The target is a bacterial protein of the UPF0175 family. Its binding site is a patch of helices and adjoining loops where charged and hydrophobic side chains lie close together.

Target sequence: MTMTEVSISVPQMMAEYTVSNDEKSNLIRNAMILFPYIQNDTISHGKAAQILGIHKMDLIALYSNLGLPYLDQTSDELESDVAVLKELRRKAV

Starting antibody Fv: VH: QVQLVQSGAEVKKPGSSVKVSCKASGYTFKNYYYHWVRQAPGQGLEWMGEISPQYNYIDYNQRFKGRVTITADESTSTAYMELSSLRSEDTAVYYCARSYGKDSYYFDIWGQGTLVTVSS VL: DIVMTQTPLSLSVTPGQPASISCRSSQSLQLINGKTLLHWYLQKPGQSPQLLIYEASNRASGVPDRFSGSGSGTDFTLKISRVEAEDVGVYYCMQNWGDPDTFGQGTKLEIK

Here is the predicted structure of the unmutated complex.
Amino acid sequence: MTMTEVSISVPQMMAEYTVSNDEKSNLIRNAMILFPYIQNDTISHGKAAQILGIHKMDLIALYSNLGLPYLDQTSDELESDVAVLKELRRKAV
Amino acid sequence: QVQLVQSGAEVKKPGSSVKVSCKASGYTFKNYYYHWVRQAPGQGLEWMGEISPQYNYIDYNQRFKGRVTITADESTSTAYMELSSLRSEDTAVYYCARSYGKDSYYFDIWGQGTLVTVSS
Amino acid sequence: DIVMTQTPLSLSVTPGQPASISCRSSQSLQLINGKTLLHWYLQKPGQSPQLLIYEASNRASGVPDRFSGSGSGTDFTLKISRVEAEDVGVYYCMQNWGDPDTFGQGTKLEIK
Repeated sequence: MTMTEVSISVPQMMAEYTVSNDEKSNLIRNAMILFPYIQNDTISHGKAAQILGIHKMDLIALYSNLGLPYLDQTSDELESDVAVLKELRRKAV
Repeated sequence: QVQLVQSGAEVKKPGSSVKVSCKASGYTFKNYYYHWVRQAPGQGLEWMGEISPQYNYIDYNQRFKGRVTITADESTSTAYMELSSLRSEDTAVYYCARSYGKDSYYFDIWGQGTLVTVSS
Repeated sequence: DIVMTQTPLSLSVTPGQPASISCRSSQSLQLINGKTLLHWYLQKPGQSPQLLIYEASNRASGVPDRFSGSGSGTDFTLKISRVEAEDVGVYYCMQNWGDPDTFGQGTKLEIK
């Protein structure tokens, strides 16, 4: 799988939590970044799994193990909630 | 004992619908994915879609978009596939199959198949 | 869709002789964890498909050791070291790496 680097602006105190030295943590982070795009129907579970290099059924199980709920909301609400929800859910795992 | 048993053969008119059942026994129904695969006479296999009762997840092959509905009933351990707006080219044997879905994605058990004949 | 191409489409074999069936995918079937989502099924005459080989090379429970699978990436092979009369049927490769799941065209094995 070809990897790339992108730059995003994050709160300064978040910086140490965005770099990981294990593959599992990196996978969970990337799956969390993709989650709102699945919820707003921009991509399918299958497409997200292909992007991540894992099977769709493992991605579905990953989200279930993190306890991620369905989001019943507008696209604006989803975009603003993504960073906050992912931080709270990531610590609960 | 661990098996998938499907409903019997059906003869249908073009434009009608068919609903095929797939009853699981010998294991915990909701822990598996259920897939529907069809085979036209003398032809190969075509995946139609899947359902996970555990995750409330359903997906369809886009070739059948709008015509196929897959459901499951946990109380009877039964998966269903309904195909609407039937055409003669929908004449096929329809199979259900299961997969575990947790690190194991292959179809390990298949139903016996249900022949659906669409004729005018 | 991921296209699965089998060769040959028909195979006639003398009992006790080996057989080999090839399957090619239009893209890699490998997950990041190294698993390969290519599976082989046998459909005996009048029966539903049954699993033979999962994840390219693993025999399913109850499958005789004369069946073996190999390959990686896009090129896969099913081998039968000594064909028996009960091996007659159609062999399908299947991928479920991508959506939708897709099958090869099938290879019909007959006894000569």

Nothing here is measured: the structures and the effects on binding are all computed predictions. Binder residues carry HC (heavy chain) or LC (light chain), and residues without a prefix are the target's. Numbering is sequential along each chain.

At the start, HC E50, HC D59 and LC D99 form salt bridges with K56. HC tyrosines cover M57, I60 and their neighbours, while the LC loops meet Q50 and the stretch from G53 to H55.

## Variant 1: HC Y105H, LC I32F

HC Y105 in CDR-H3 lies against H55, M57 and D58 and hydrogen-bonds to D58. LC I32 in CDR-L1 touches M1, G53 and I54, with a backbone hydrogen bond to G53. Substituting histidine and phenylalanine gives a predicted loss. No reliable pose emerges, though histidine may be too short to replace the tyrosine.

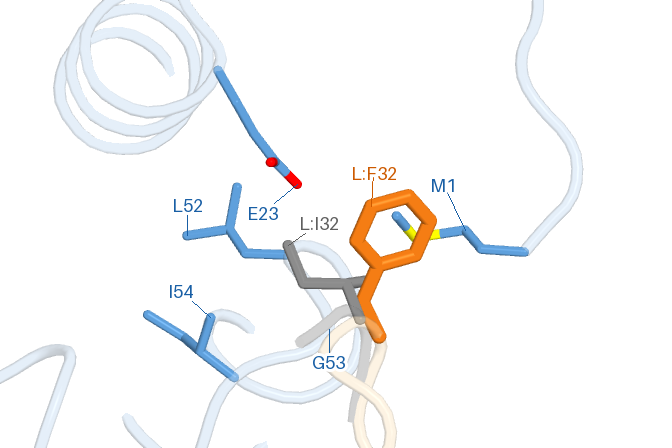
LC I32F is shown with the old side chain gray, the new one orange, and target residues including M1, G53 and I54 blue. These views use one predicted model apiece and draw its polar contacts as dashes; some don't hold up in repeat predictions, and the text doesn't count them.

## Variant 2: HC E50Q, LC G98D

HC E50 in CDR-H2 pairs with K56, and LC G98 in CDR-L3 grazes Q50. The variant is a poorer predicted binder, with an uncertain pose. Neutral glutamine cannot keep the salt bridge, a plausible cost, but the new aspartate could also contribute.

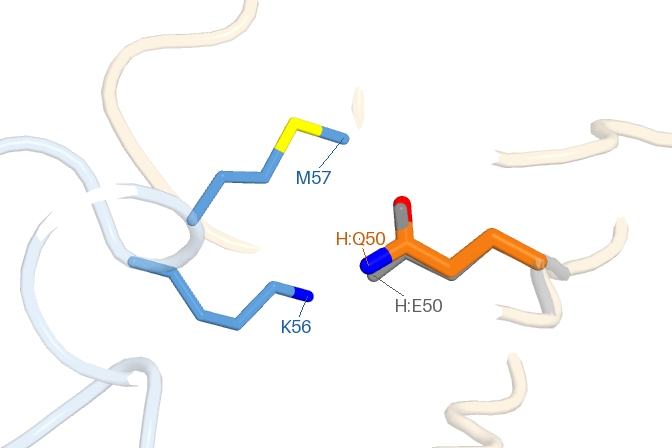
HC E50Q is shown beside K56 and M57, with the variant laid onto the earlier pose.

## Variant 3: HC Y57H, LC unchanged, HC G101M

HC Y57 in CDR-H2 rests on H45, K56 and I60, while HC G101 in CDR-H3 just reaches M57 and D58. A predicted loss follows, and the binder cannot be placed with confidence. The smaller ring may cover less surface, or methionine may crowd the loop.

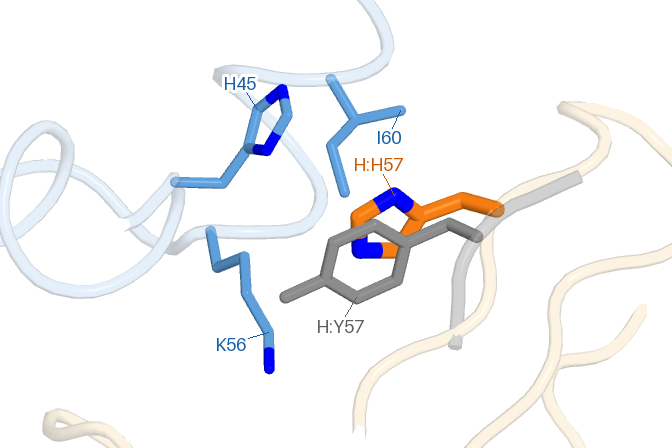
HC Y57H appears with H45, K56 and I60.

## Variant 4: HC N56R, HC S104K

HC N56 in CDR-H2 brushes Y70, and HC S104 in CDR-H3 has no lasting contact. Making both basic leaves predicted binding about the same, and neither substitution is kept. The arginine settles against Y70, the lysine finds no steady partner, and HC Y105 loses M57, so the changes may cancel.

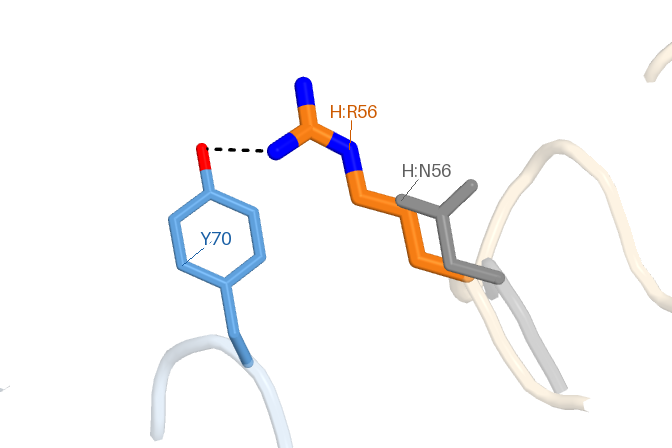
HC N56R is drawn beside Y70.

## Variant 5: LC L31I, LC N96H

LC L31 in CDR-L1 sits against I54 and H55, and LC N96 in CDR-L3 makes a backbone hydrogen bond to H55. The result is a predicted loss, without a dependable pose. Either isoleucine's branching near the backbone or histidine's bulk might disturb the fit around H55.

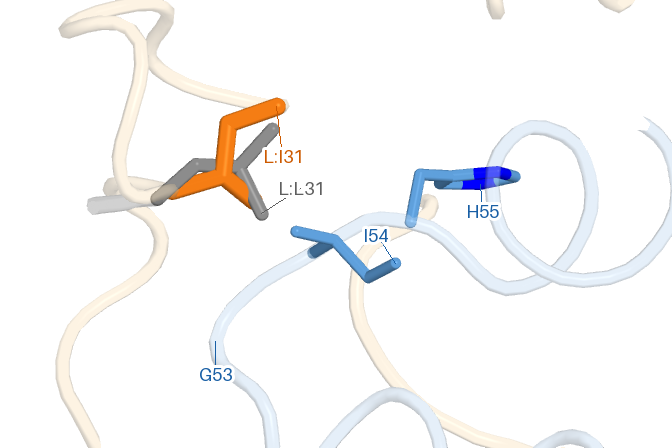
LC L31I appears with G53, I54 and H55.

## Variant 6: HC Y33L, LC I32Y

HC Y33 in CDR-H1 contacts M57, and LC I32 contacts M1, G53 and I54. Predicted binding is essentially unchanged, so the running best stands. In a shifted pose, the leucine still meets M57, now joined by HC Y55 and HC Y57. The new tyrosine keeps M1 and the G53 backbone bond and trades I54 for a hydrogen bond to E23, while LC L31 leaves H55. Contacts seem to be redistributed without net benefit.

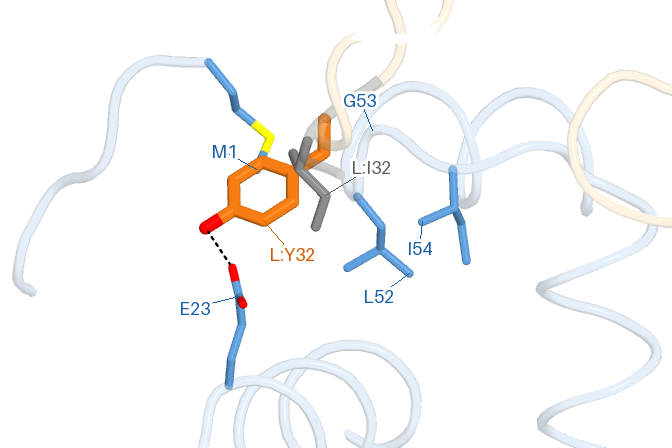
LC I32Y is shown among M1, E23, G53 and I54.

## Variant 7: HC Y33W, HC Y105R

Both tyrosines touch M57, and HC Y105 also engages H55 and D58. Replacing them makes a poorer predicted binder with no trustworthy pose. Arginine could in principle pair with D58, but may pack less well than a ring. The tryptophan's own effect cannot be separated out.

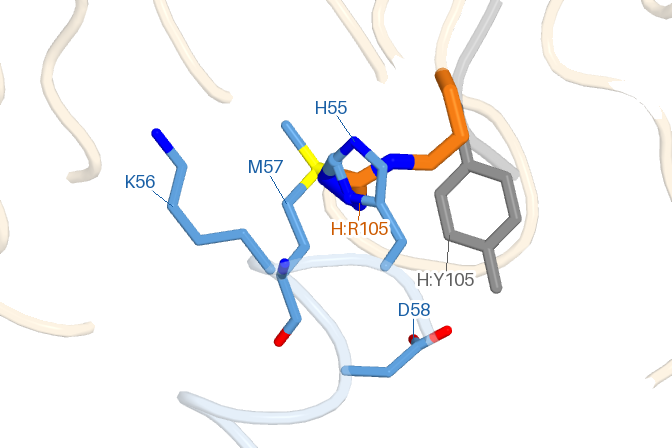
HC Y105R appears with H55, K56, M57 and D58.

## Variant 8: HC E50W, LC N96S

HC E50 bridges to K56, and LC N96 has its backbone bond to H55. Here the predicted loss is large. The pose is unresolved, but tryptophan removes a charge and adds bulk beside K56, which probably suits that lysine poorly. The serine may share the blame.

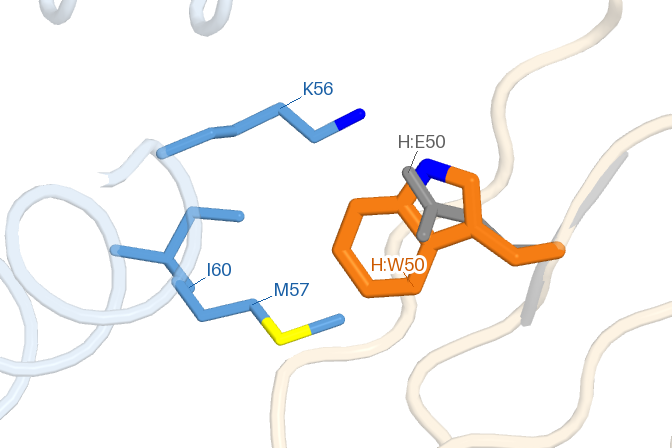
HC E50W is overlaid on the earlier pose near K56, M57 and I60.

## Variant 9: HC N56I, HC Y57D

HC N56 lightly touches Y70, and its neighbour HC Y57 covers H45, K56 and I60. This pair yields a far poorer predicted binder whose placement is uncertain. Short, charged aspartate is likely a bad substitute for a ring against hydrophobic I60, although its effect is not isolated.

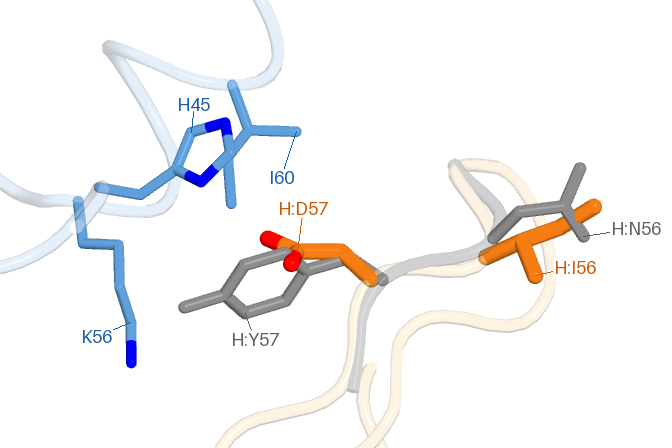
HC Y57D and HC N56I are overlaid on the earlier pose with H45, K56 and I60.

## Variant 10: LC I32A, LC D101Y

LC I32 lies against M1, G53 and I54, whereas LC D101 in CDR-L3 has no steady partner. The substitutions bring a predicted gain, and this becomes the running best. Alanine retains the G53 contact and backbone bond, suggesting that a large side chain is dispensable there. The tyrosine only skims H55, K56 and M57, so the contacts do not clearly explain the gain.

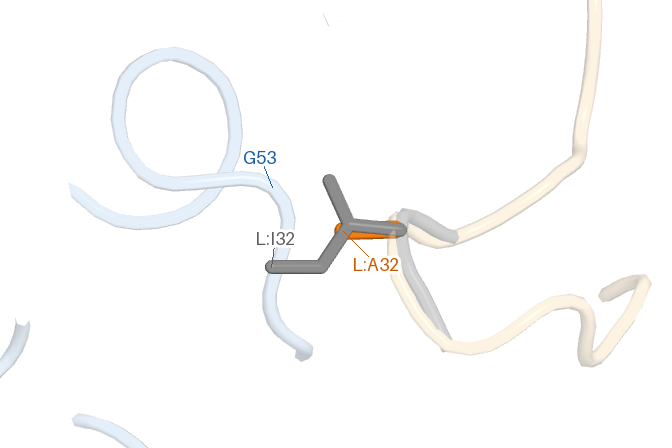
LC I32A is shown beside G53, with the old binder laid onto the new pose.

## Variant 11: HC Y57N, HC S99T

HC Y57 spans H45, K56 and I60, and HC S99 in CDR-H3 grazes M57. Against the new running best, this is a predicted loss. Threonine meets M57 more fully, while asparagine touches I60 and Y70 but gives up H45 and K56. Again, the tyrosine's broad ring seems hard to replace.

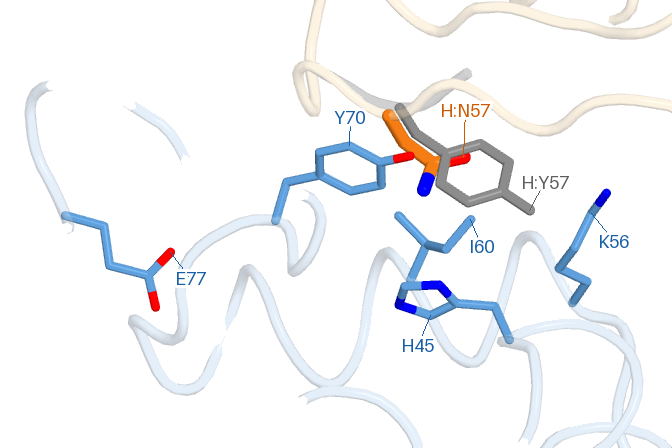
HC Y57N appears with H45, K56, I60 and Y70.

## Variant 12: HC Y33W, HC Q54E

HC Y33 rests on M57, and HC Q54 in CDR-H2 makes no stable contact. The variant is a better predicted binder, and both substitutions carry forward. Tryptophan reaches I60 as well as M57, plausibly burying more hydrophobic surface. The glutamate has no steady contact, though it could act through charge at a distance. Variant 7's loss may therefore reflect HC Y105R or its different background.

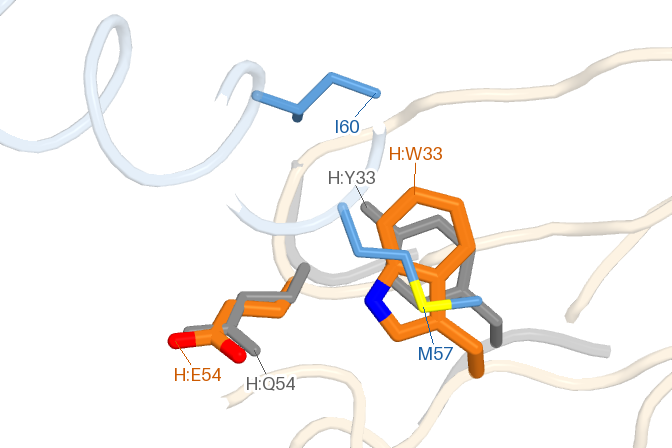
HC Y33W and HC Q54E are drawn with M57 and I60.

## Variant 13: HC S99A, LC N96D

HC S99 scarcely reaches M57, and LC N96 makes the backbone bond to H55. Changing them produces a predicted loss. Both contacts survive, and aspartate even adds a hydrogen bond to H55, leaving the result unexplained. The cost of partly burying a charge is one possibility.

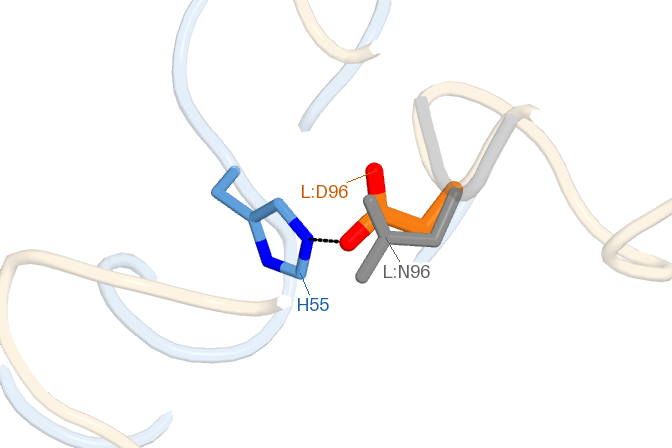
LC N96D is shown beside H55.

## Variant 14: HC Y105L, LC N96G

In the running best, HC Y105 touches H55 and D58 and hydrogen-bonds to the latter, while LC N96 bonds to H55. A poorer predicted binder results. Glycine keeps the backbone bond, and leucine contacts H55 and M57 but not D58. Elsewhere, HC D103 gains a backbone bond to D58 and LC Y101 settles on H55, but LC D99 loses its packing against K56. These rearrangements may not repay the missing ring and hydroxyl, or glycine may loosen its loop.

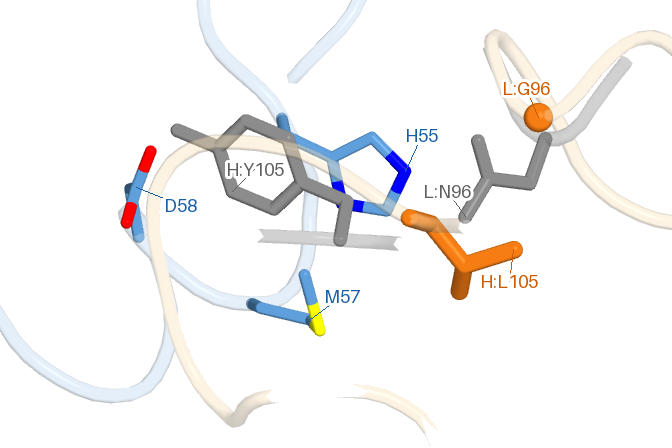
HC Y105L and LC N96G appear with H55, M57 and D58.

## Variant 15: LC L37M, LC W97Y

LC L37 in CDR-L1 leans on H55, and LC W97 in CDR-L3 on Q50. A predicted gain makes this variant the running best. Each new residue keeps the same partner, so the contacts alone offer no explanation. Flexible methionine or the smaller ring may simply fit more comfortably.

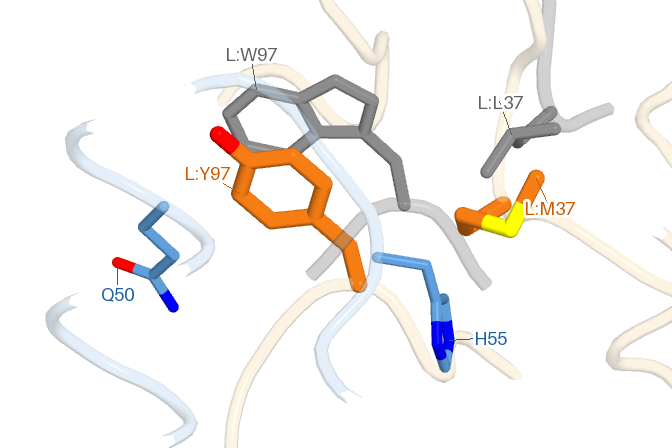
LC L37M and LC W97Y are drawn with Q50 and H55.

## Variant 16: HC Y105N, LC G98R

HC Y105 covers H55, M57 and D58, with its hydrogen bond to D58, and LC G98 brushes Q50. The outcome is a large predicted loss. The pose moves, and asparagine retains only M57. Arginine lies against Q50 and hydrogen-bonds to it, but sits near positively charged K47, and LC Y97 loses Q50. Lost aromatic packing and charge repulsion could both contribute.

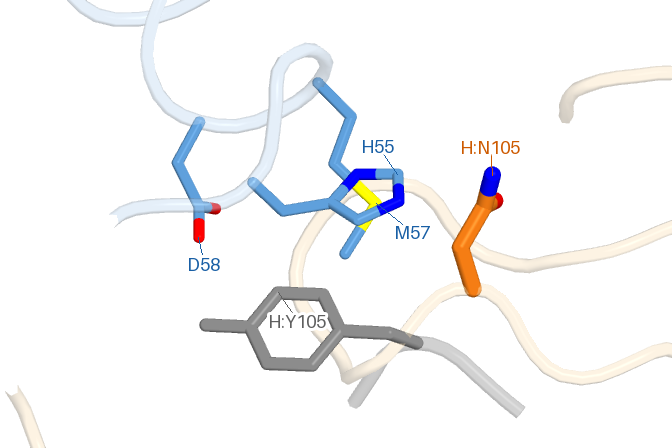
HC Y105N appears with H55, M57 and D58.

## Variant 17: HC W33F, LC L31H

HC W33 covers M57 and I60, and LC L31 lies against I54 and H55. The variant is a much poorer predicted binder, lacking a reliable pose. Phenylalanine offers less surface than tryptophan, and polar histidine may suit I54 badly. Since variant 6 tolerates leucine at HC position 33, size there is probably not the whole story.

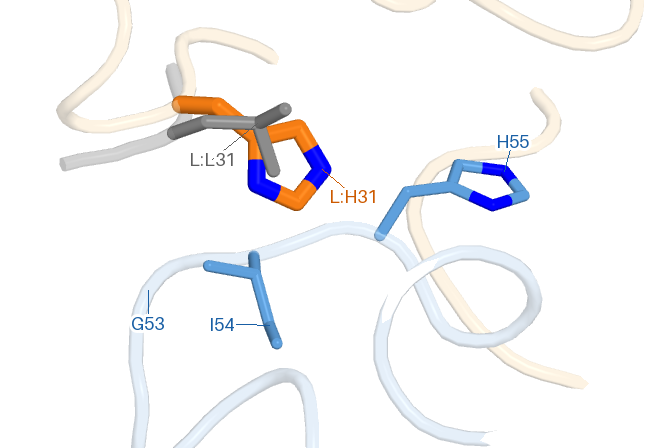
LC L31H is shown with G53, I54 and H55.

## The final design and what the target favors

The overall best is variant 15, carrying HC Y33W, HC Q54E, LC I32A, LC L37M, LC W97Y and LC D101Y. It is a far better predicted binder than the start, with moderate confidence in its modelled interface.

Final sequence: VH: QVQLVQSGAEVKKPGSSVKVSCKASGYTFKNYWYHWVRQAPGQGLEWMGEISPEYNYIDYNQRFKGRVTITADESTSTAYMELSSLRSEDTAVYYCARSYGKDSYYFDIWGQGTLVTVSS VL: DIVMTQTPLSLSVTPGQPASISCRSSQSLQLANGKTMLHWYLQKPGQSPQLLIYEASNRASGVPDRFSGSGSGTDFTLKISRVEAEDVGVYYCMQNYGDPYTFGQGTKLEIK

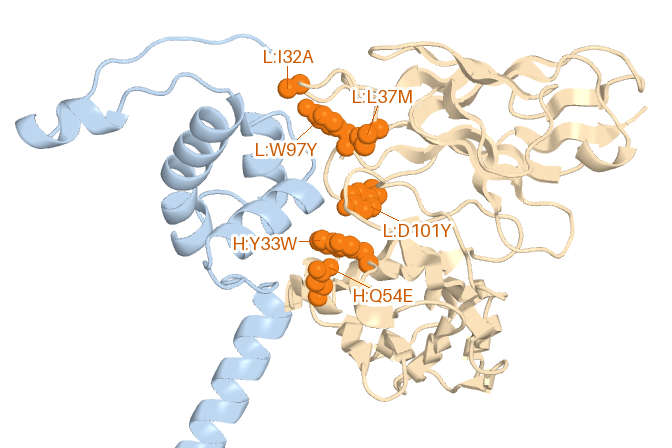
The whole final complex shows the target in pale blue, the binder in pale orange, and side chains that differ from the start as orange spheres.

The predictions favor acidic partners for K56 at HC E50, HC D59 and LC D99, with broad aromatic side chains nearby. HC W33 covers M57 and I60, HC Y55 covers I60, A61 and S64, and HC Y57 spans H45, K56, I60 and Y70, beside a backbone bond from HC I58 to Y70. HC Y105 combines packing on H55 and M57 with a hydrogen bond to D58.

On the other chain, they favor hydrophobic LC L31 and LC M37 around H55, a ring at LC Y97 against Q50, and asparagine at LC N96. Small LC A32 suffices for the backbone bond to G53.

Because the substitutions come in pairs, individual preferences remain inferences. Still, the predictions argue against replacing HC Y57, HC Y105, LC L31 or LC N96, removing the charge at HC E50, or putting a charged side chain at LC G98.